Designing a Helical Binder for an Orf172 DNA-Binding Domain

The target is the Bacteriophage T5 Orf172 DNA-binding domain-containing protein from unclassified Mesorhizobium; the sequence below may be one domain of it.

Target sequence: MTIIRKHGPRPVREDPGFVYVMTAEHGGVKIGMSTDPTRRCKAVNRNKAIKAVVVFQRHFADHDDAERLTHIALAKWRLSGEWYSCPVEAAVAAVEALPA

The site centers on a target helix running from Asp65 through Lys76. Its Leu69, Ile72, Ala73 and Ala75 offer a greasy strip, while Asp62, Asp64 and Asp65 form an acidic patch at one end, with the basic Arg68 close by. Loop residues Arg10, Val12 and Arg13, and the tail residues Ala97, Leu98 and Pro99, border this surface.

The binder is an 89-residue minibinder that meets the target with its helices 3 and 4.

Starting binder: SPAVDRLYELLLRYADTDDPGVQSAIADEMTAILLEDPSLMLKAMLRYKRERGGDKRKLRKALDFAPSLMPEVVRQRARDAARSGTPPA

Predicted complex (target, then binder):
Amino acid sequence: MTIIRKHGPRPVREDPGFVYVMTAEHGGVKIGMSTDPTRRCKAVNRNKAIKAVVVFQRHFADHDDAERLTHIALAKWRLSGEWYSCPVEAAVAAVEALPA
Amino acid sequence: SPAVDRLYELLLRYADTDDPGVQSAIADEMTAILLEDPSLMLKAMLRYKRERGGDKRKLRKALDFAPSLMPEVVRQRARDAARSGTPPA
């Protein structure tokens, strides 16, 4: 499966935004939410030697809810905070299975 | 699924109560169901969001609660899996 960023920025109002999947050079998969995952990734990389890359993002009407559901779906792989030991494909599948 | 239906009912009750004793009993029953199949939590939460997501306060209460059960469920299942490689007594 080729993983690429699915959507660019969208005009948003209420709680809309993206749930994103990032990978880091040192392993681990990060799940988070942002209205601009590309900018968020640049911020993550400025302050740490992590070298994270956004490999997937999906827009939701309520991205806070979607992120929380994703953390439930991936619970068995949780390392700490928002970082997971799952295969990237599992994280992408979990986000893709959620209602928009 | 009767198990998902029960989890959903328990989530409804959890969102409607502030009584810590009732909340603890709900958590215990949900944990027992999830020990058999942890994947049921997501199914129940998706149903809850679909059917009751209009009440944002209660939805957030449920979305904060459900993940809090998962660490113990995951730990217990990992413990059980490790023992399954041991010959029976």
């Amino acid at each position: 499966m080729t993983i690429i960023r699915k959507h660019g920025p969208r005009p948003v109002r209420e709680d809309p935004g993206f749930v994103y999947v990032m990978t880091a050079e040192h392993g681990g998969v990060k799940i988070g939410m942002s209205t601009d995952p590309t900018r968020r990734c640049k911020a993550v990389n400025r302050n740490k030697a992590i070298k994270a890359v956004v490999v997937f993002q999906r827009h939701f009407a309520d991205h806070d809810d979607a992120e929380r559901l994703t953390h439930i779906a991936l619970a068995k792989w949780r390392l700490s905070g928002e970082w997971y030991s799952c295969p990237v494909e599992a994280a992408v599948a979990a986000v893709e299975a959620l209602p928009a | 699924s009767p198990a998902v239906d029960r989890l959903y009912e328990l989530l409804l009750r959890y969102a409607d109560t502030d009584d810590p004793g009732v909340q603890s009993a709900i958590a215990d029953e949900m944990t027992a169901i999830l020990l058999e199949d942890p994947s049921l939590m997501l199914k129940a939460m998706l149903r809850y969001k679909r059917e009751r997501g209009g009440d944002k306060r209660k939805l957030r209460k449920a979305l904060d609660f459900a993940p809090s059960l998962m660490p113990e469920v995951v730990r217990q299942r990992a413990r059980d899996a490790a023992r399954s490689g041991t010959p029976p007594a």

All structures and binding outcomes here are computed predictions; nothing has been measured. Each candidate is compared with the template, meaning the best design so far.

Candidate 1. On helix 3, the template's Met41 rests against the target's Ile72. What happens with the replacement Met41 to Ser, which puts a small polar group there?

Result: the replacement is predicted to weaken binding, and the template stays. The model finds no reliable placement for Ser41, so its new contacts are unknown. A likely reason is that serine offers Ile72 less nonpolar surface.

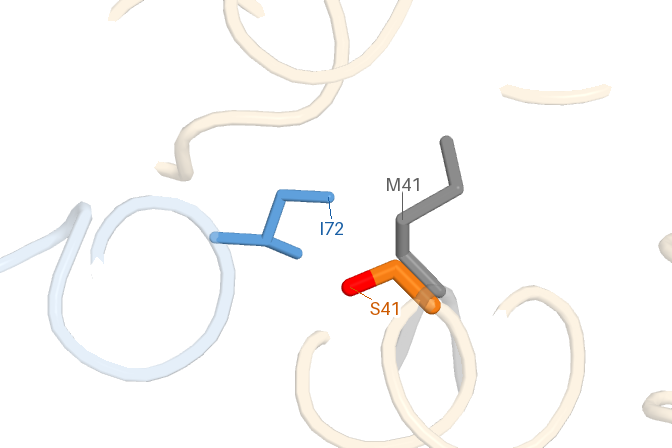
Met41 to Ser near the target's Ile72, with the old side chain gray, the new one orange and the target blue. Dashes in these pictures mark polar contacts in a single prediction; the text follows the consensus of the predictions, so the two can differ.

Candidate 2. Two replacements come together: Met45 to Asp on helix 3 and Arg60 to Asp on helix 4. Met45 lightly touches the target's Leu69 and Ile72. Arg60 forms a salt bridge with the target's Asp64, though it also sits near the like-charged Arg68. Can acids serve at both places?

Result: the pair ranks far lower, and the template is kept. Neither new side chain has a dependable modelled position. Asp60 probably suffers from putting negative charge beside the target's acidic patch, but the two effects cannot be separated.

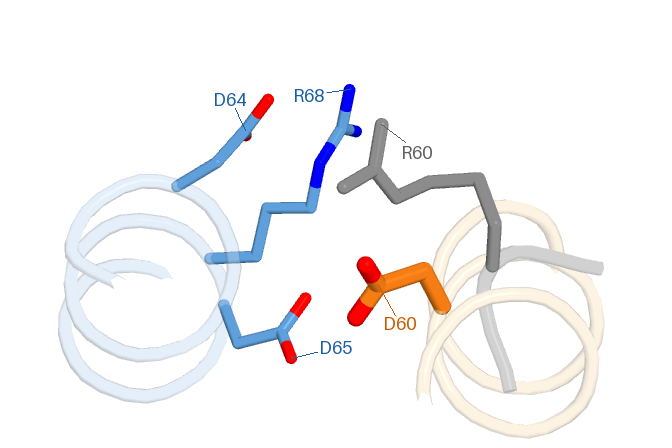
Arg60 to Asp, shown with the target's Asp64, Asp65 and Arg68.

Candidate 3. Helix 4 takes two replacements, Leu59 to Ser and Asp64 to Met. Leu59 only grazes the target's Asp65, whereas the binder's Asp64 forms a salt bridge with the target's Arg68. Does the interface need that charge?

Result: binding is predicted to weaken greatly, so the template does not change. The new contacts cannot be read with confidence. Methionine carries no charge to pair with Arg68, which may account for part of the loss; the share due to Ser59 is unknown.

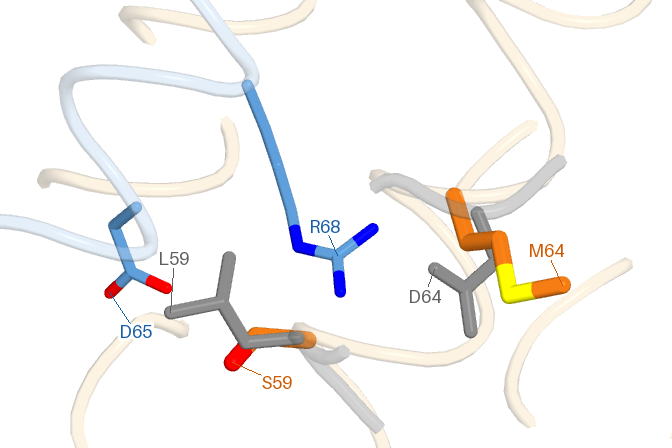
Leu59 to Ser and Asp64 to Met, with the target's Asp65 and Arg68.

Candidate 4. Leu42 on helix 3 lies against the target's Leu69 and Ala73. How does the replacement Leu42 to Ile, a change of shape rather than of character, compare?

Result: it ranks level with the template, which is retained. Ile42 keeps both contacts, and the neighboring Met45 now presses on Leu69 too. The likely reason for the tie is that both side chains are nonpolar and equal in size.

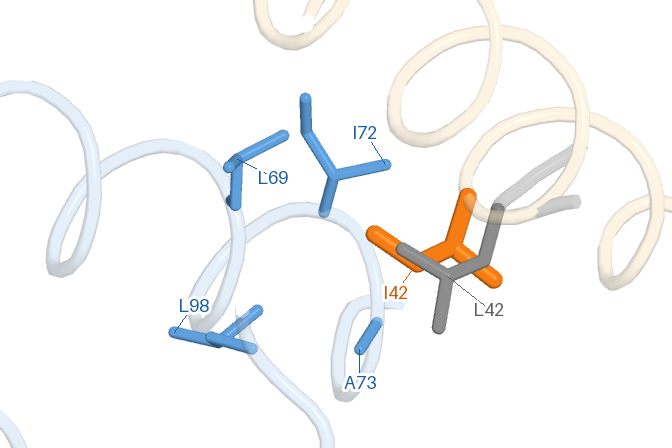
Leu42 to Ile beside the target's Leu69, Ile72, Ala73 and Leu98.

Candidate 5. Back at Met41, the neighbor of the target's Ile72, the replacement is Met41 to Tyr. Would a bulky aromatic ring do well here?

Result: this candidate ranks far lower, and the template stands. No trustworthy position emerges for Tyr41. Tyrosine is larger and more rigid than methionine, so it may simply fit poorly against this spot.

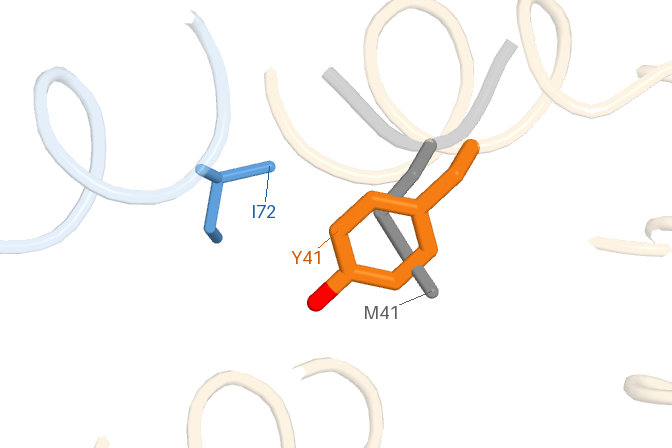
Met41 to Tyr near the target's Ile72.

Candidate 6. Helix 4 receives Arg60 to Asn and Leu63 to His. Arg60 is the salt-bridge partner of the target's Asp64; Leu63 nestles against the target's Asp65, Arg68 and Leu69. Can two polar, smaller or ringed side chains take over?

Result: the pair is predicted to weaken binding severely, leaving the template in place. The modelled interface is too uncertain to list new contacts. Asparagine lacks arginine's positive charge and histidine is more polar than leucine; either loss could contribute.

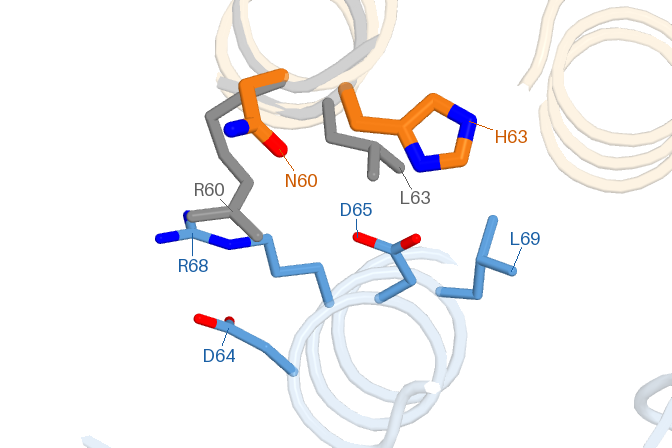
Arg60 to Asn and Leu63 to His, with the target's Asp64, Asp65, Arg68 and Leu69.

Candidate 7. Val74, on helix 4, sits against the target's Ala75 and Lys76. Does the longer side chain in Val74 to Met change the picture?

Result: hardly at all; the two designs rank about equally and the template is not replaced. Met74 still meets Lys76 but no longer Ala75, while Arg60 gains contact with the target's Asp64. The even ranking probably reflects one nonpolar side chain standing in for another.

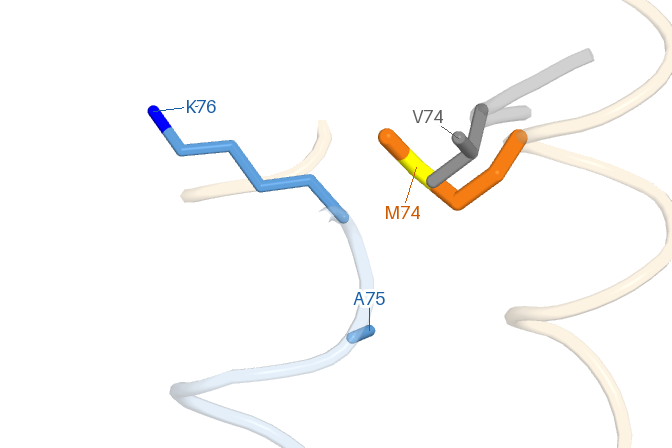
Val74 to Met beside the target's Ala75 and Lys76.

Candidate 8. Two replacements on helix 4 are Leu63 to Tyr and Ala66 to Arg. Leu63 fills in against the target's Asp65, Arg68 and Leu69, and the small Ala66 just reaches Ile72. Is there room for more bulk?

Result: the candidate ranks far lower, so the template carries on. Where the new side chains settle is unclear. Both are much larger than those they replace, and crowding is a plausible cause, though neither can be blamed alone.

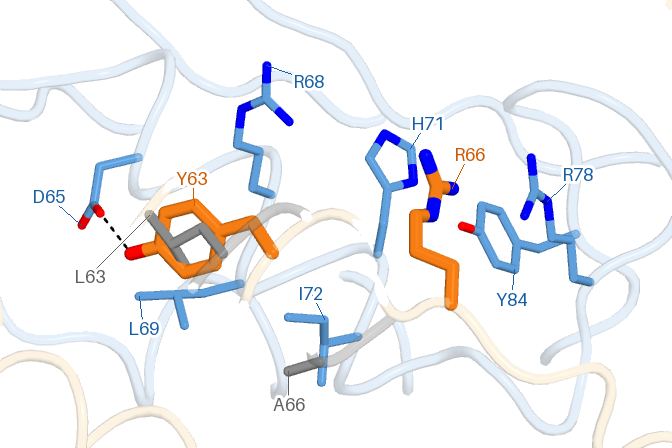
Leu63 to Tyr and Ala66 to Arg, with the target's Asp65, Arg68, Leu69, His71, Ile72, Arg78 and Tyr84.

Candidate 9. Leu42 to Ile returns, now joined by Ala62 to Leu on helix 4. Leu42 touches the target's Leu69 and Ala73; Ala62 has no steady contact with the target. Does the company matter?

Result: the pair is predicted to strengthen binding by a large margin and becomes the new template. Ile42 now meets Leu69, Ile72 and Ala73, and Met45 and Lys49 both gain contact with Leu69. Leu62 itself still has no steady target contact, so the contacts do not explain its role. Ile42 alone made little difference, which points to Leu62 or to the combination.

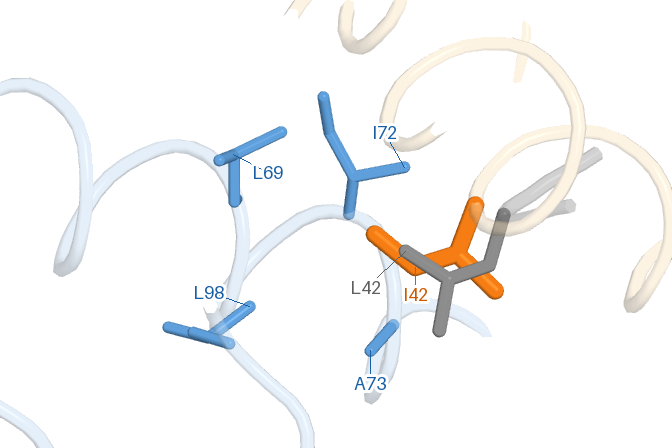
Leu42 to Ile beside the target's Leu69, Ile72, Ala73 and Leu98.

Candidate 10. On helix 3 of this new template, the replacements are Met41 to Ala and Leu46 to Phe. Met41 covers the target's Ile72, while Leu46 brushes Leu69, Ala97, Leu98 and Pro99. Can a smaller residue and a larger one balance out?

Result: no, this ranks far lower and the template remains. The new contacts are not reliably modelled. Alanine gives up nonpolar surface near Ile72 and phenylalanine adds bulk near the tail, but their effects are not separated.

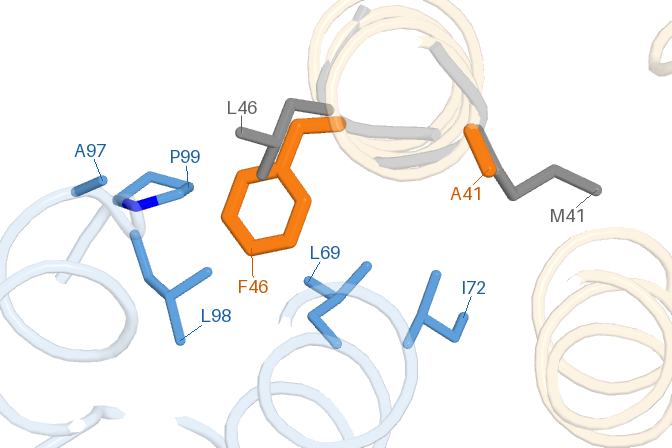
Met41 to Ala and Leu46 to Phe, with the target's Leu69, Ile72, Ala97, Leu98 and Pro99.

Candidate 11. Met41 to Ser appears again, this time with Leu63 to Pro. Met41 contacts the target's Ile72, and Leu63 contacts Asp65, Arg68 and Leu69. What does a proline within helix 4 do?

Result: binding is predicted to weaken greatly, and the template is unchanged. No clear interface is modelled. Proline tends to disrupt helices, a likely contributor alongside the loss of Met41.

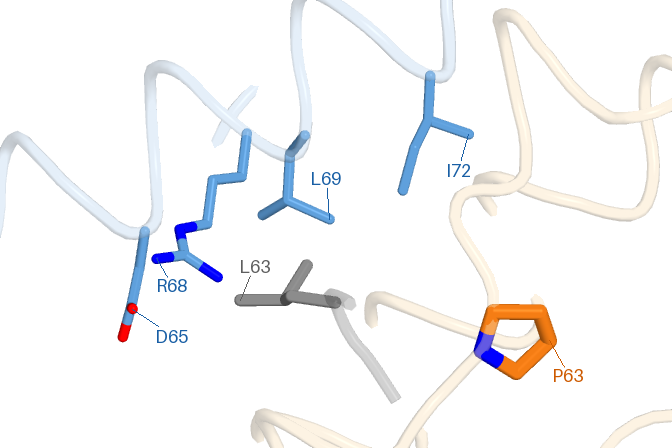
Leu63 to Pro, with the target's Asp65, Arg68, Leu69 and Ile72.

Candidate 12. Helix 4 takes Arg57 to Trp and Arg60 to Tyr. Arg57 has no steady target contact; Arg60 now forms salt bridges with the target's Asp62 and Asp65. Can aromatic rings replace these positive charges?

Result: the candidate ranks far lower despite fresh contacts, and the template holds. Trp57 reaches the target's Pro9; Tyr60 touches Val12 and Asp65 and hydrogen-bonds to Asp62. These may not make up for the lost charge pairing at position 60.

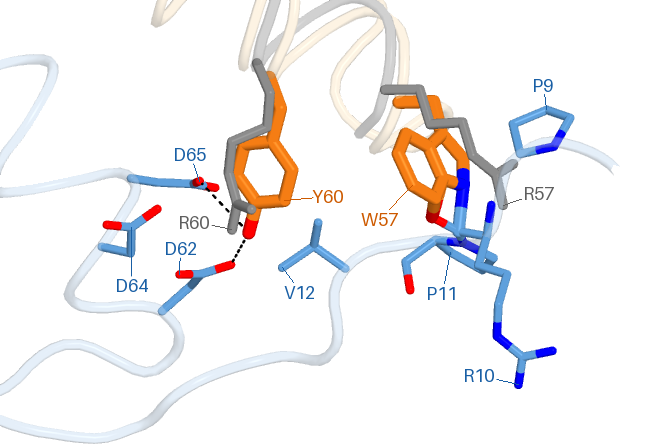
Arg57 to Trp and Arg60 to Tyr, with the target's Pro9, Arg10, Pro11, Val12, Asp62, Asp64 and Asp65.

Candidate 13. The same positions now become Arg57 to Pro and Arg60 to Leu. Arg57 is still without a steady partner, and Arg60 still pairs with the target's Asp62 and Asp65. Will a plain greasy side chain suffice at 60?

Result: the pair is predicted to weaken binding, though less drastically than the previous one, and is not adopted. Pro57 makes no steady contact, and Leu60 only skims Asp65 and Arg68. Leucine cannot form arginine's salt bridges, a probable part of the loss.

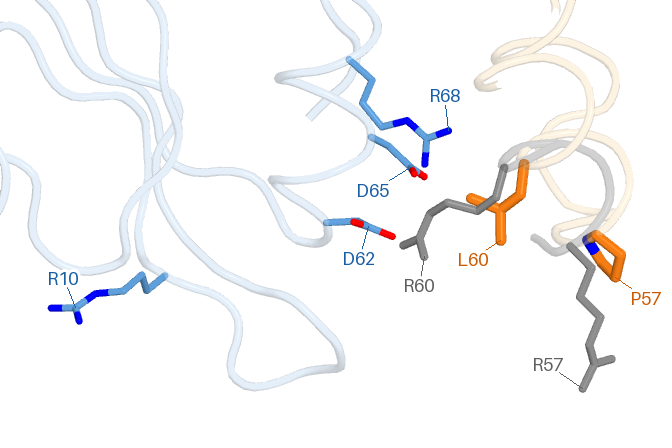
Arg57 to Pro and Arg60 to Leu, with the target's Arg10, Asp62, Asp65 and Arg68.

Candidate 14. Pro67, on helix 4, leans on the target's Ile72. What does the replacement Pro67 to Met, longer and more flexible, bring?

Result: this candidate ranks higher and becomes the template. Met67 reaches Arg68, His71 and Ile72, and Val74 gains contact with Ala75, while Ile42 loses Ile72 and Lys49 loses Leu69. Methionine's longer nonpolar side chain probably covers more of the target.

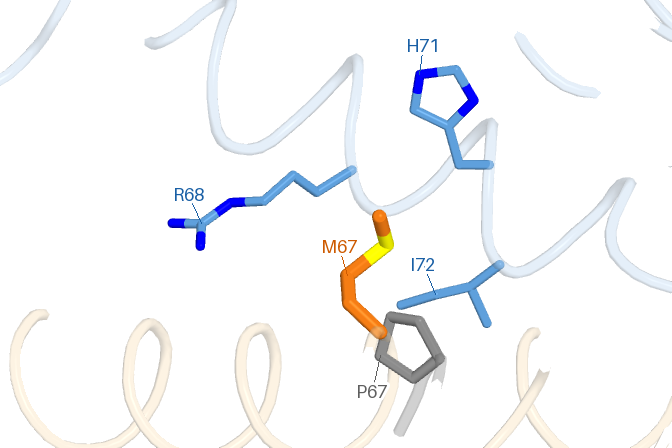
Pro67 to Met, with the target's Arg68, His71 and Ile72.

Candidate 15. Leu63, still set against the target's Asp65, Arg68 and Leu69, is now changed alone: Leu63 to Asp. Could Arg68 welcome the acid?

Result: the replacement is predicted to weaken binding severely, and the template stays. Asp63 has no dependable placement. Any attraction to Arg68 seems not to offset the loss of nonpolar surface beside Leu69 and the negative charge near Asp65.

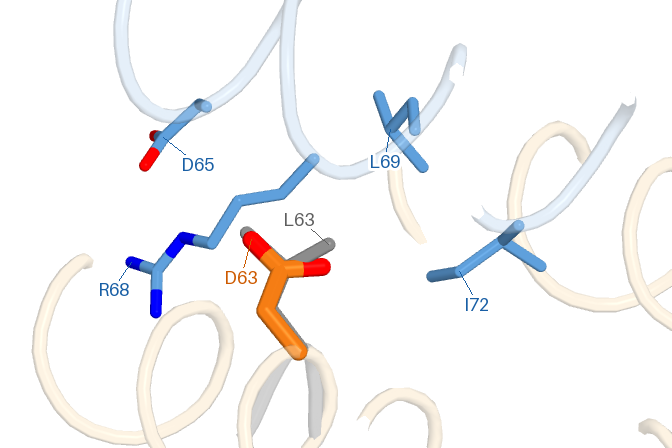
Leu63 to Asp, with the target's Asp65, Arg68, Leu69 and Ile72.

Candidate 16. Glu72, on helix 4, has no steady contact with the target. Does Glu72 to Asn, which removes a negative charge, matter?

Result: it ranks about the same, so the template is kept. Asn72 also lacks a steady contact; the only shift is that Arg60 no longer sits close to the target's Arg68. A position away from the interface would be expected to matter little.

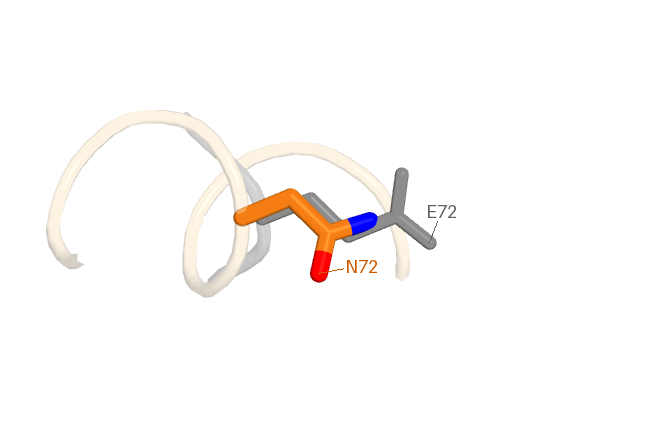
Glu72 to Asn, with no target residue close enough to be drawn.

The best design overall is therefore the template from candidate 14, carrying Leu42 to Ile, Ala62 to Leu and Pro67 to Met. It is predicted to bind far more strongly than the starting binder.

Final binder: SPAVDRLYELLLRYADTDDPGVQSAIADEMTAILLEDPSLMIKAMLRYKRERGGDKRKLRKLLDFAMSLMPEVVRQRARDAARSGTPPA

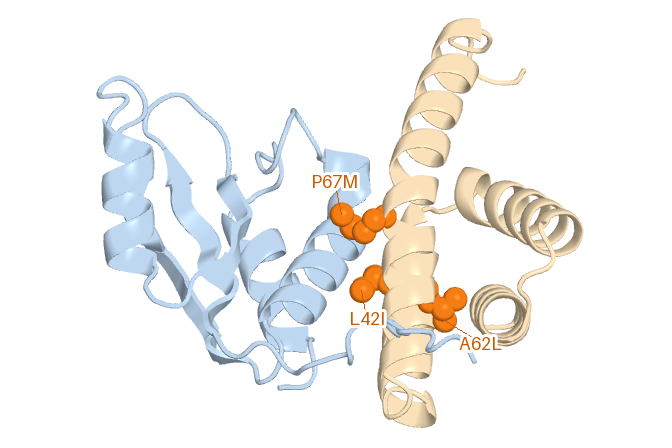
The whole final complex, with the target pale blue, the binder pale orange and the side chains that differ from the start as orange spheres.

What this target wants from a binder

The predictions favor a nonpolar core facing the target's helix. Position 63 should stay leucine: aspartate alone fails there, and histidine, tyrosine and proline fare badly in pairs. Position 41 favors methionine over serine or tyrosine, and alanine also does poorly, though only alongside another replacement. Position 42 accepts leucine or isoleucine, position 74 valine or methionine, and position 67 prefers methionine to proline.

Around that core, charge should complement the target. Arginine at 60 faces the acidic patch, and aspartate, asparagine, tyrosine and leucine all rank lower there, always with a second replacement present. An acid at binder position 64 pairs with the target's Arg68; losing it coincides with a large predicted drop, again in a pair.

Leucine at 62 looks helpful together with isoleucine at 42, for reasons the contacts do not show. The predictions advise against acids facing the target's acidic patch, polar or oversized side chains against Ile72, and proline at position 63.